The target was a bacterial protein containing the N-terminal TPP-binding domain of a thiamine pyrophosphate (TPP) enzyme.

Target sequence: MAICPHKMFTSEEIVQTFNGLGLTHVVWIPDTTLGQWDEALRAAEGLQLVQVCREGEAWALAAGLYLGGARPMVCIQCTGLFESGDALRNVAHDYQVPVFSLIGYRSYLNASSLPGDTCLKFTEPVVEAWGLDTVFIDGPDKKPLLASHYRACQEKQIPGIALMAEGAA

Starting minibinder, 71 residues: SSERERRMLKLRVRQIKRQLSVQLNVKADLQRTGEASQETIDIVSKGIRKSERELAEVRAALAAVGGSDDD

A model of the two together, with the target as the first chain:
């Protein structure tokens, strides 16, 4: 059975969640799965959707926005986390800006049909190595963790990750 | 001790300088691509000014304990 890339959150749900958190910006690199939210995010009042060319730039822009008083959310795929290396080190650990990201965990929901998939192989170890406070939304019953984890990380002034299970694009 | 404080302040100076370089590159990229609203660019500029103020404060504190960031 094919898994819909937006199975965890519909476009309406993600806009409602982001607005409820008081987010002002979404900084992202859309792919086939995240890009399905494009129309709704661009139409959402109170949110500015800013597309960047590389995932390292997403972290840098989110930090710049946060320091300027905005409330950004970084939205990228797990492969973008692999690309983020030095930028994430600088923002989250050296300068300690409490950026928060929603990361699509590509392939997770159809893992049994994708042996050797490198997104499956490397996503969780990479997240663990960075030591950021992470929740894993691996099913519909865990969707409320996005909002609650964002709020907790912001109250503690620490960076955070919400890892969102997806099927293959 | 003053030596420990100098080391901590020097580290903070280096960290802020790195972050400022990133912030300036981000602003330049936003201006070049035209993908972001002027409001978004202004917010990034506000963050730059905040970091510049922090750098100046840390440099003054470092100088007050006999240090320099000219490494």

The site on the target centred on a nonpolar helical surface formed by A60, L61, G64, L65, L67 and G68. Target residues H25 and Q48 flanked it on strands, and N90, D94 and Y95 on another helix. The binder covered the centre with V22, V26 and L30 from its first helix and I43 and V44 from its second, and made hydrogen bonds to both flanks.

All structures and effects on binding described here came from computation, not measurement. Each candidate was made by changing the working design, the best binder so far, and was compared with it.

## Candidate 1: positions 19 and 44

Changing Q to R at position 19 and V to L at position 44 left predicted binding about the same. In the first helix, Q19 had rested against target Y95, whereas R19 met target L67. In the second, the longer leucine traded target L65 for L61 and G64. The binder also sat differently, so these contacts may reflect its overall movement. The working design stayed as it was.

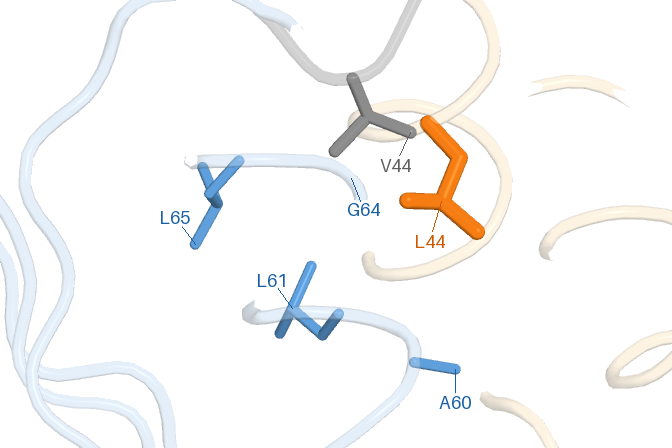
V to L at position 44, with the old side chain gray, the new one orange, and target A60, L61, G64 and L65 blue. Throughout, dashed lines are the polar contacts of just the one model drawn; the discussion ignores those that don't recur across predictions.

## Candidate 2: positions 16 and 43

With I to L at position 16 and I to F at position 43, the binder was predicted to bind worse. L16 lost isoleucine's contact with target Y95. I43 had fitted against target L65, G68 and A70, while the bulkier ring lay against H25 and L65. Both discarded changes were nonpolar, which suggests that shape mattered.

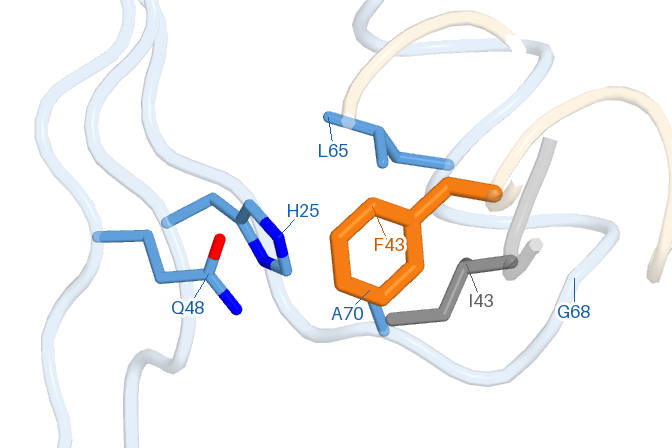
I to F at position 43, near target H25, Q48, L65, G68 and A70.

## Candidate 3: positions 18 and 23

Two first-helix changes, R to L at position 18 and Q to K at position 23, were expected to reduce affinity sharply. R18 had formed a hydrogen bond with target N90 and a salt bridge with D94, neither possible for a leucine side chain. Lysine added charge where Q23 had grazed the target's nonpolar G64 and L67. The candidate could not be placed reliably and was dropped.

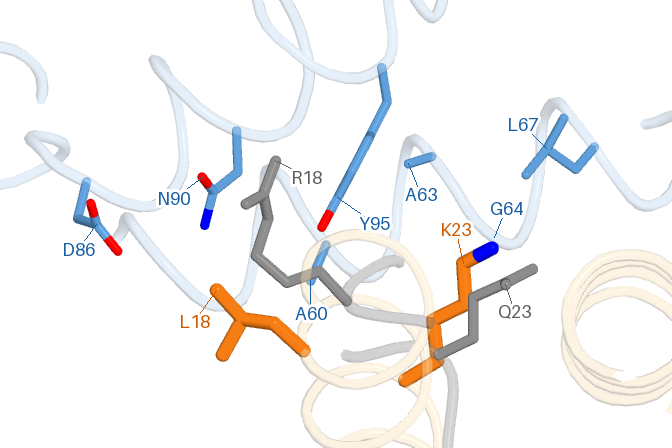
R to L at position 18 and Q to K at position 23, with target residues including G64, L67, D86 and N90.

## Candidate 4: positions 18 and 40

Pairing R to I at position 18 with T to A at position 40 was predicted to be very harmful. Besides removing arginine's polar group, it deleted the threonine hydroxyl at a position that had hydrogen-bonded to target H25 and Q48. Both flanks may have loosened, but no trustworthy bound structure emerged to show this. Neither change was kept.

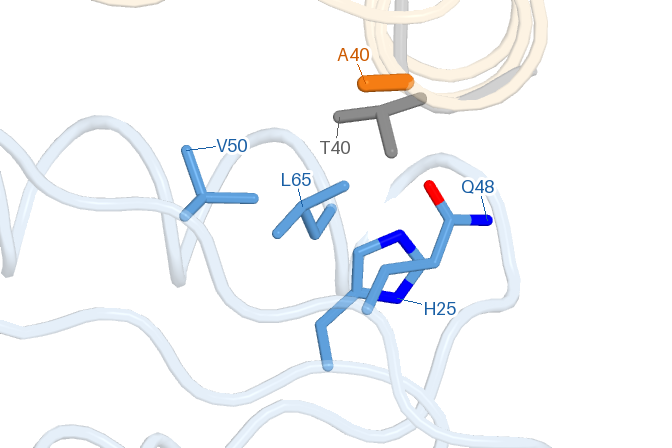
T to A at position 40, laid onto the earlier design's pose beside target H25, Q48, V50 and L65.

## Candidate 5: position 30

The change of L to P at position 30 was predicted to impair binding severely and was rejected. L30 had leaned on target L61, but proline made no lasting contact, and binder K46 also lost its packing against target G68. Proline lacks the backbone hydrogen that a helix needs, so it probably distorted the first helix too.

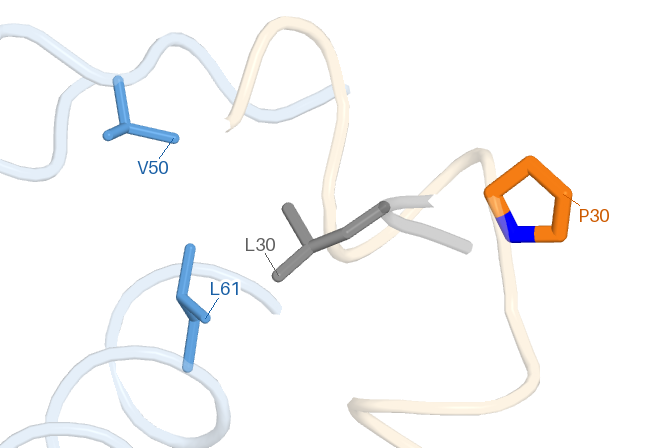
L to P at position 30, near target V50 and L61.

## Candidate 6: positions 35 and 37

A loop variant with E to N at position 35 and S to L at position 37 underperformed badly in silico. N35 lost a faint contact with target Q51, and leucine replaced serine's hydrogen bond to target Q48 with packing. The binder shifted, losing the distant salt bridge from R18 to target D94, so the loop may have helped to position the helices. The variant was set aside.

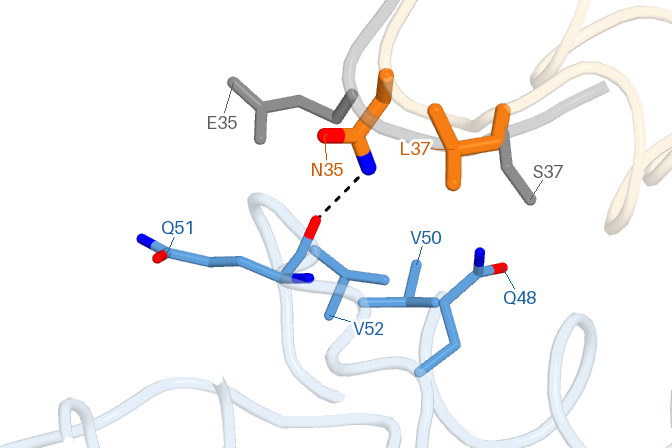
E to N at position 35 and S to L at position 37, with target Q48, V50, Q51 and V52.

## Candidate 7: positions 47 and 54

Predicted binding was far worse after G to N at position 47 and E to D at position 54, both in the second helix. G47 had skimmed target G64, L67 and G68, where asparagine may not have fitted. The shorter aspartate may also have been unable to keep E54's hydrogen bond to target Y95. The bound arrangement was uncertain, and the pair was dropped.

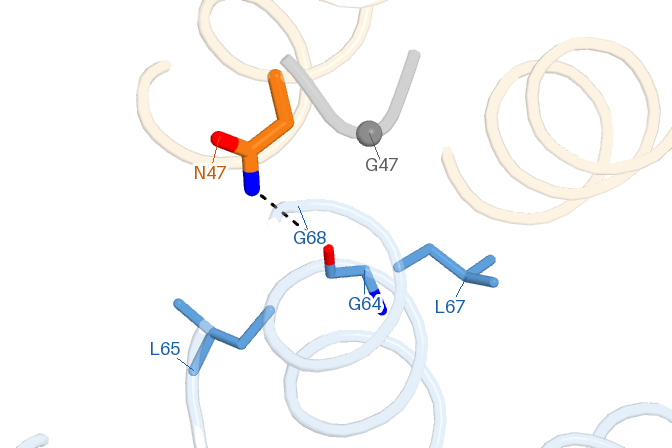
G to N at position 47, opposite target G64, L65, L67 and G68.

## Candidate 8: positions 35 and 44

Together, E to A at position 35 and V to L at position 44 were expected to enhance affinity. Valine had packed against target L65 alone, while leucine spanned L61, G64 and L65. A35 only brushed target V50, and binder R18 switched its salt bridge from target D94 to D86. Broader nonpolar coverage plausibly helped, but L44 had brought no gain alongside R19, so it could not take sole credit. Both changes entered the working design.

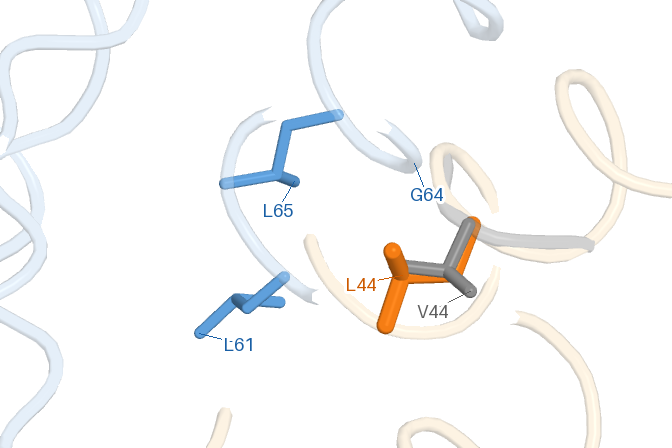
V to L at position 44, beside target L61, G64 and L65.

## Candidate 9: position 50

On its own, K to M at position 50 was predicted to be very harmful. This second-helix lysine had lain against target L67, which methionine hardly reached. Lysine's long carbon chain can supply packing despite its charged tip, although that small loss did not fully explain so large an effect. K50 stayed.

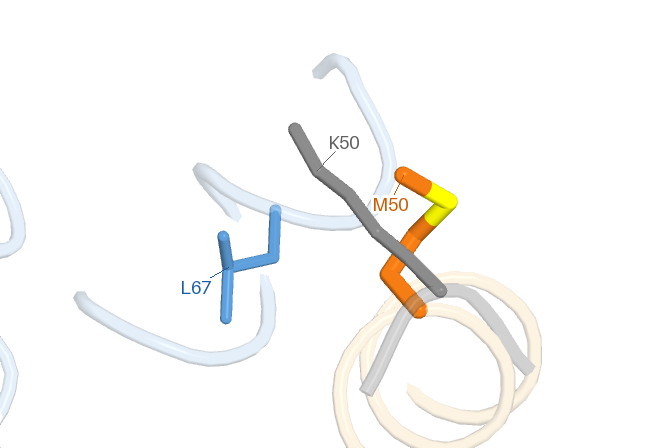
K to M at position 50, next to target L67.

## Candidate 10: position 51

Changing S to V at position 51 was predicted to improve binding. Serine, originally hydrogen-bonded to target Y95, by now only grazed that residue and L67. Valine packed against the tyrosine, as did binder E54, although L44 lost its packing on target L65. A compact nonpolar group probably suited the aromatic ring better than a loosely engaged hydroxyl. V51 was carried forward.

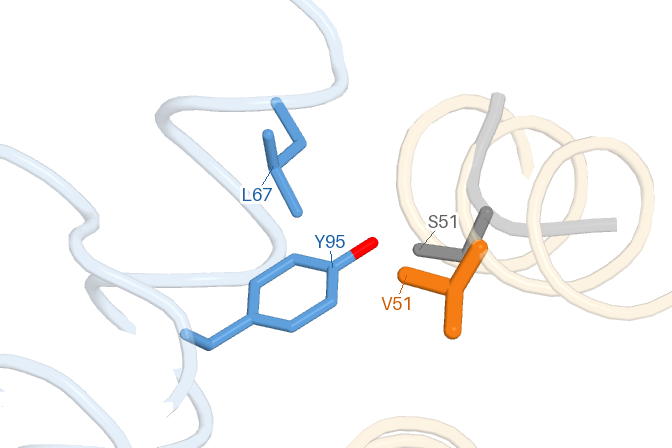
S to V at position 51, with target L67 and Y95.

## Candidate 11: positions 39 and 47

The combination of E to S at position 39 and G to Q at position 47 was expected to reduce affinity greatly. The short serine lost glutamate's hydrogen bond to target Q48. Q47 packed against target L65, but the binder sat differently, perhaps to accommodate a side chain where there had been none. Neither change was retained.

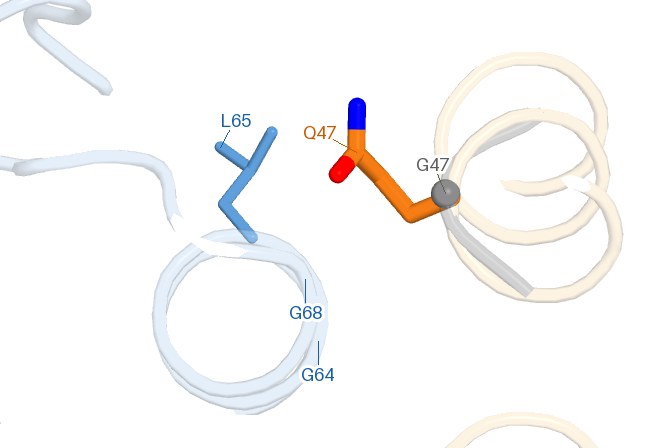
G to Q at position 47, with the old binder laid onto the new pose near target G64, L65 and G68.

## Candidate 12: positions 35 and 51

A candidate carrying A to L at position 35 and V to I at position 51 was predicted to bind far worse. A35 had lightly touched target V50 and Q51, and V51 had nestled against target Y95. Either larger side chain might have caused crowding, but without a dependable model of the complex the cause remained open. The working design kept A35 and V51.

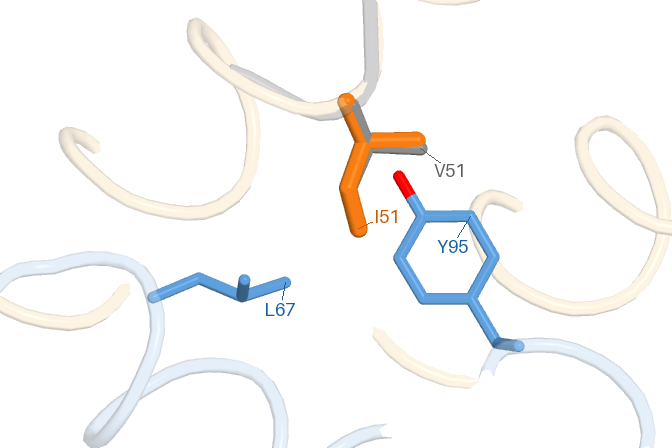
V to I at position 51, laid onto the earlier design's pose beside target L67 and Y95.

## Candidate 13: position 22

The single change of V to R at position 22 was predicted to impair binding drastically. Valine had sat against the target's small A60, and the arginine variant found no convincing placement. A long, charged side chain apparently could not be accommodated among its existing neighbours, so the change was not adopted.

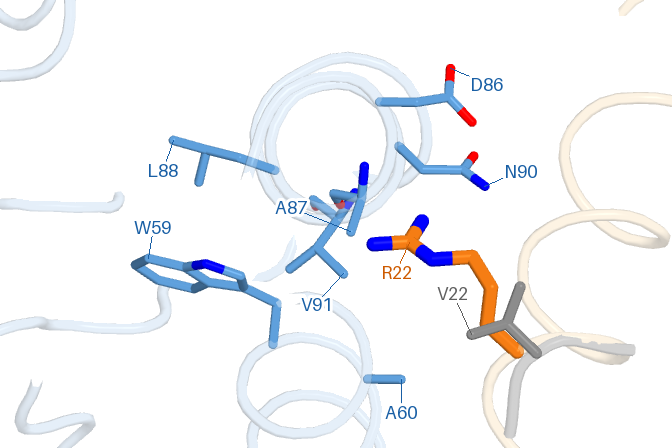
V to R at position 22, laid onto the earlier design's pose near target residues including A60, D86, A87 and N90.

## Candidate 14: positions 19 and 22

With Q to L at position 19 and V to R at position 22, the candidate outperformed the working design in silico and replaced it. L19 kept the contact with target Y95 and added a backbone hydrogen bond with N90. R22 formed a salt bridge with target D86 and lay against A87, while binder Q23 took over the contact with target A60.

Since arginine alone had been predicted to be so harmful, its effect depended on position 19. Leucine may have seated the first helix so that R22 could reach its acidic partner, though L19 was never tried alone.

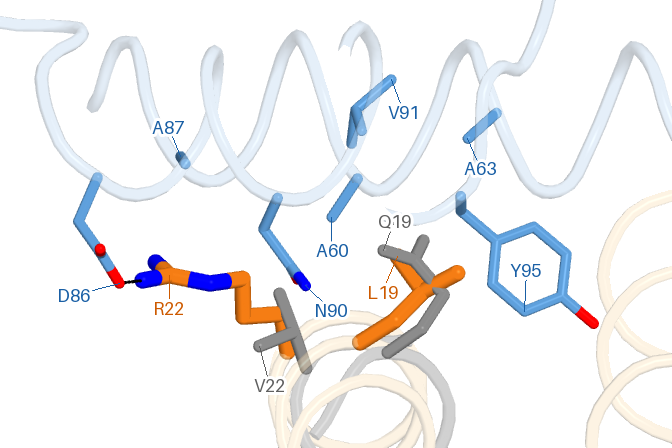
Q to L at position 19 and V to R at position 22, with target residues including A60, D86, A87, N90 and Y95.

## Candidate 15: positions 37 and 46

Changing S to A at position 37 and K to S at position 46 was predicted to be harmless. Binder residues 37, 39 and 40 lost their hydrogen bonds to target Q48, and S46 scarcely reached target G68, where lysine had packed. Those bonds may have added little because water can satisfy the same groups. With no gain, the working design stood.

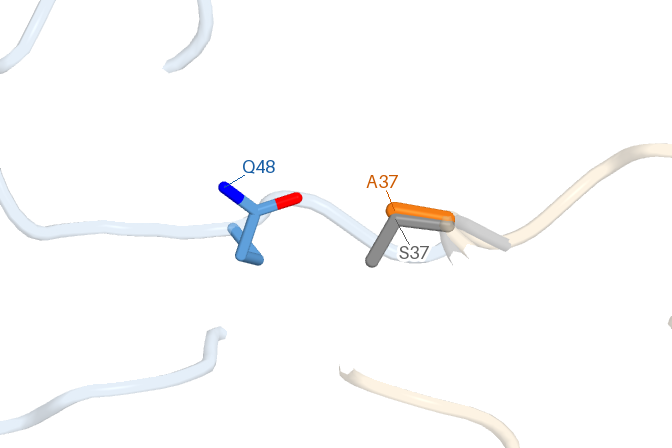
S to A at position 37, next to target Q48.

## Candidate 16: position 22

Expected affinity hardly moved with R to K at position 22. Lysine preserved the salt bridge to target D86 and the packing against A87, and added a hydrogen bond to N90. With L19 present, either long, positive side chain seemed to serve. R22 remained.

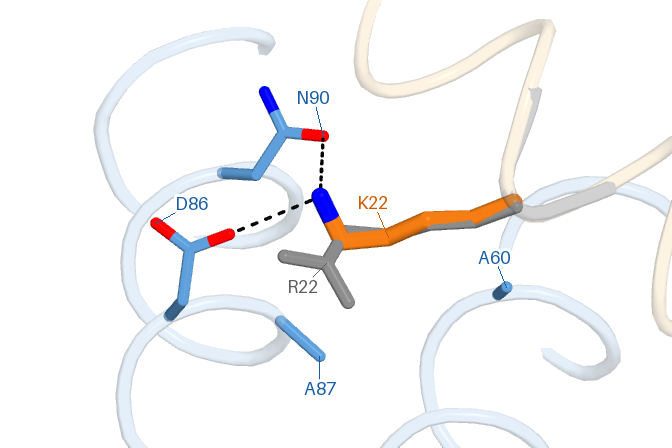
R to K at position 22, among target A60, D86, A87 and N90.

## Candidate 17: positions 44 and 47

The binder underperformed heavily in silico with L to V at position 44 and G to M at position 47. Valine gave up leucine's packing against target L61 and G64. Methionine pressed on target G64 and L67, but binder Q23, K46 and K50 all lost packing, as though the added bulk had propped the surfaces apart. Either change could have been responsible, and both were discarded.

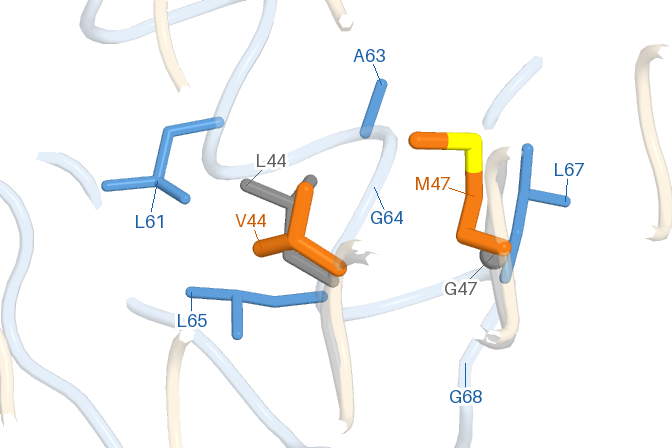
L to V at position 44 and G to M at position 47, with target residues including L61, G64, L67 and G68.

## Candidate 18: position 23

The change of Q to L at position 23 was predicted to be roughly neutral. Leucine still packed against target A60 but could not reproduce glutamine's hydrogen bond to its backbone. Nonpolar contact apparently sufficed here, and the working design kept Q23.

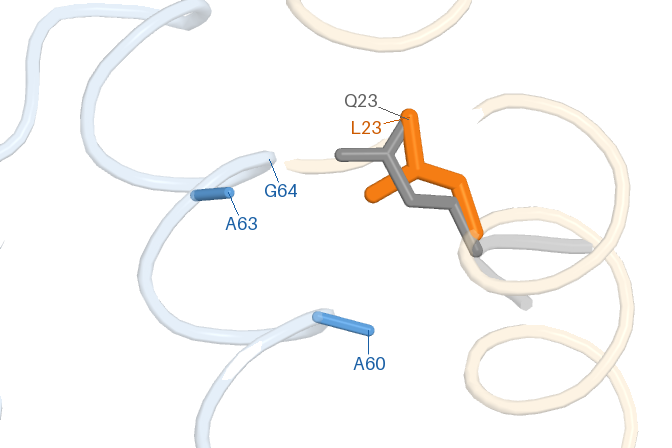
Q to L at position 23, near target A60, A63 and G64.

## The resulting design and what the predictions favored

Candidate 14 was the best design overall and was predicted to bind far better than the start. It carried Q to L at position 19, V to R at position 22, E to A at position 35, V to L at position 44 and S to V at position 51.

Final sequence: SSERERRMLKLRVRQIKRLLSRQLNVKADLQRTGAASQETIDILSKGIRKVERELAEVRAALAAVGGSDDD

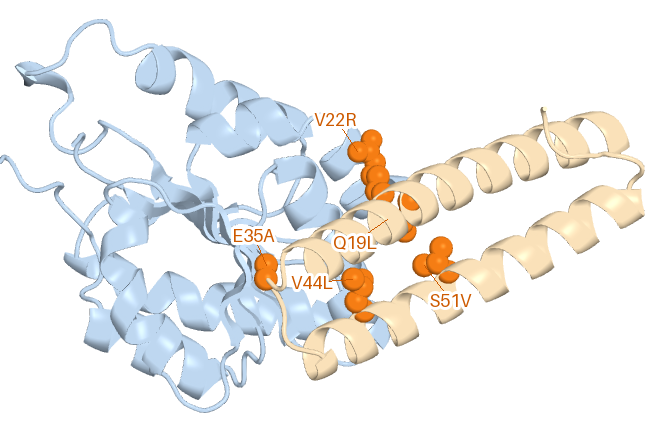
The final complex, with the target pale blue, the binder pale orange, and side chains that differ from the start as orange spheres.

Across the target's central helix, the predictions favored aliphatic side chains, supplied by binder V26, L30, I43 and L44. They also favored lysine over methionine at position 50, against target L67. Glycine looked safest at position 47, since every larger residue accompanied a steep predicted loss, though always alongside another change.

Around target Y95, the favored binder offered nonpolar I16, L19 and V51, plus a hydrogen bond from E54. Facing target D86, it offered long, positive side chains: arginine at position 18, and arginine or lysine at position 22 when supported by L19. Hydrogen bonds to target Q48 appeared dispensable, and position 23 accepted glutamine or leucine.

The predictions argued against proline at position 30 and against arginine at position 22 while Q19 remained. Less certainly, because the changes came in pairs, they disfavored nonpolar residues at position 18, an aromatic ring at position 43, and leucine in the loop at position 35 or 37.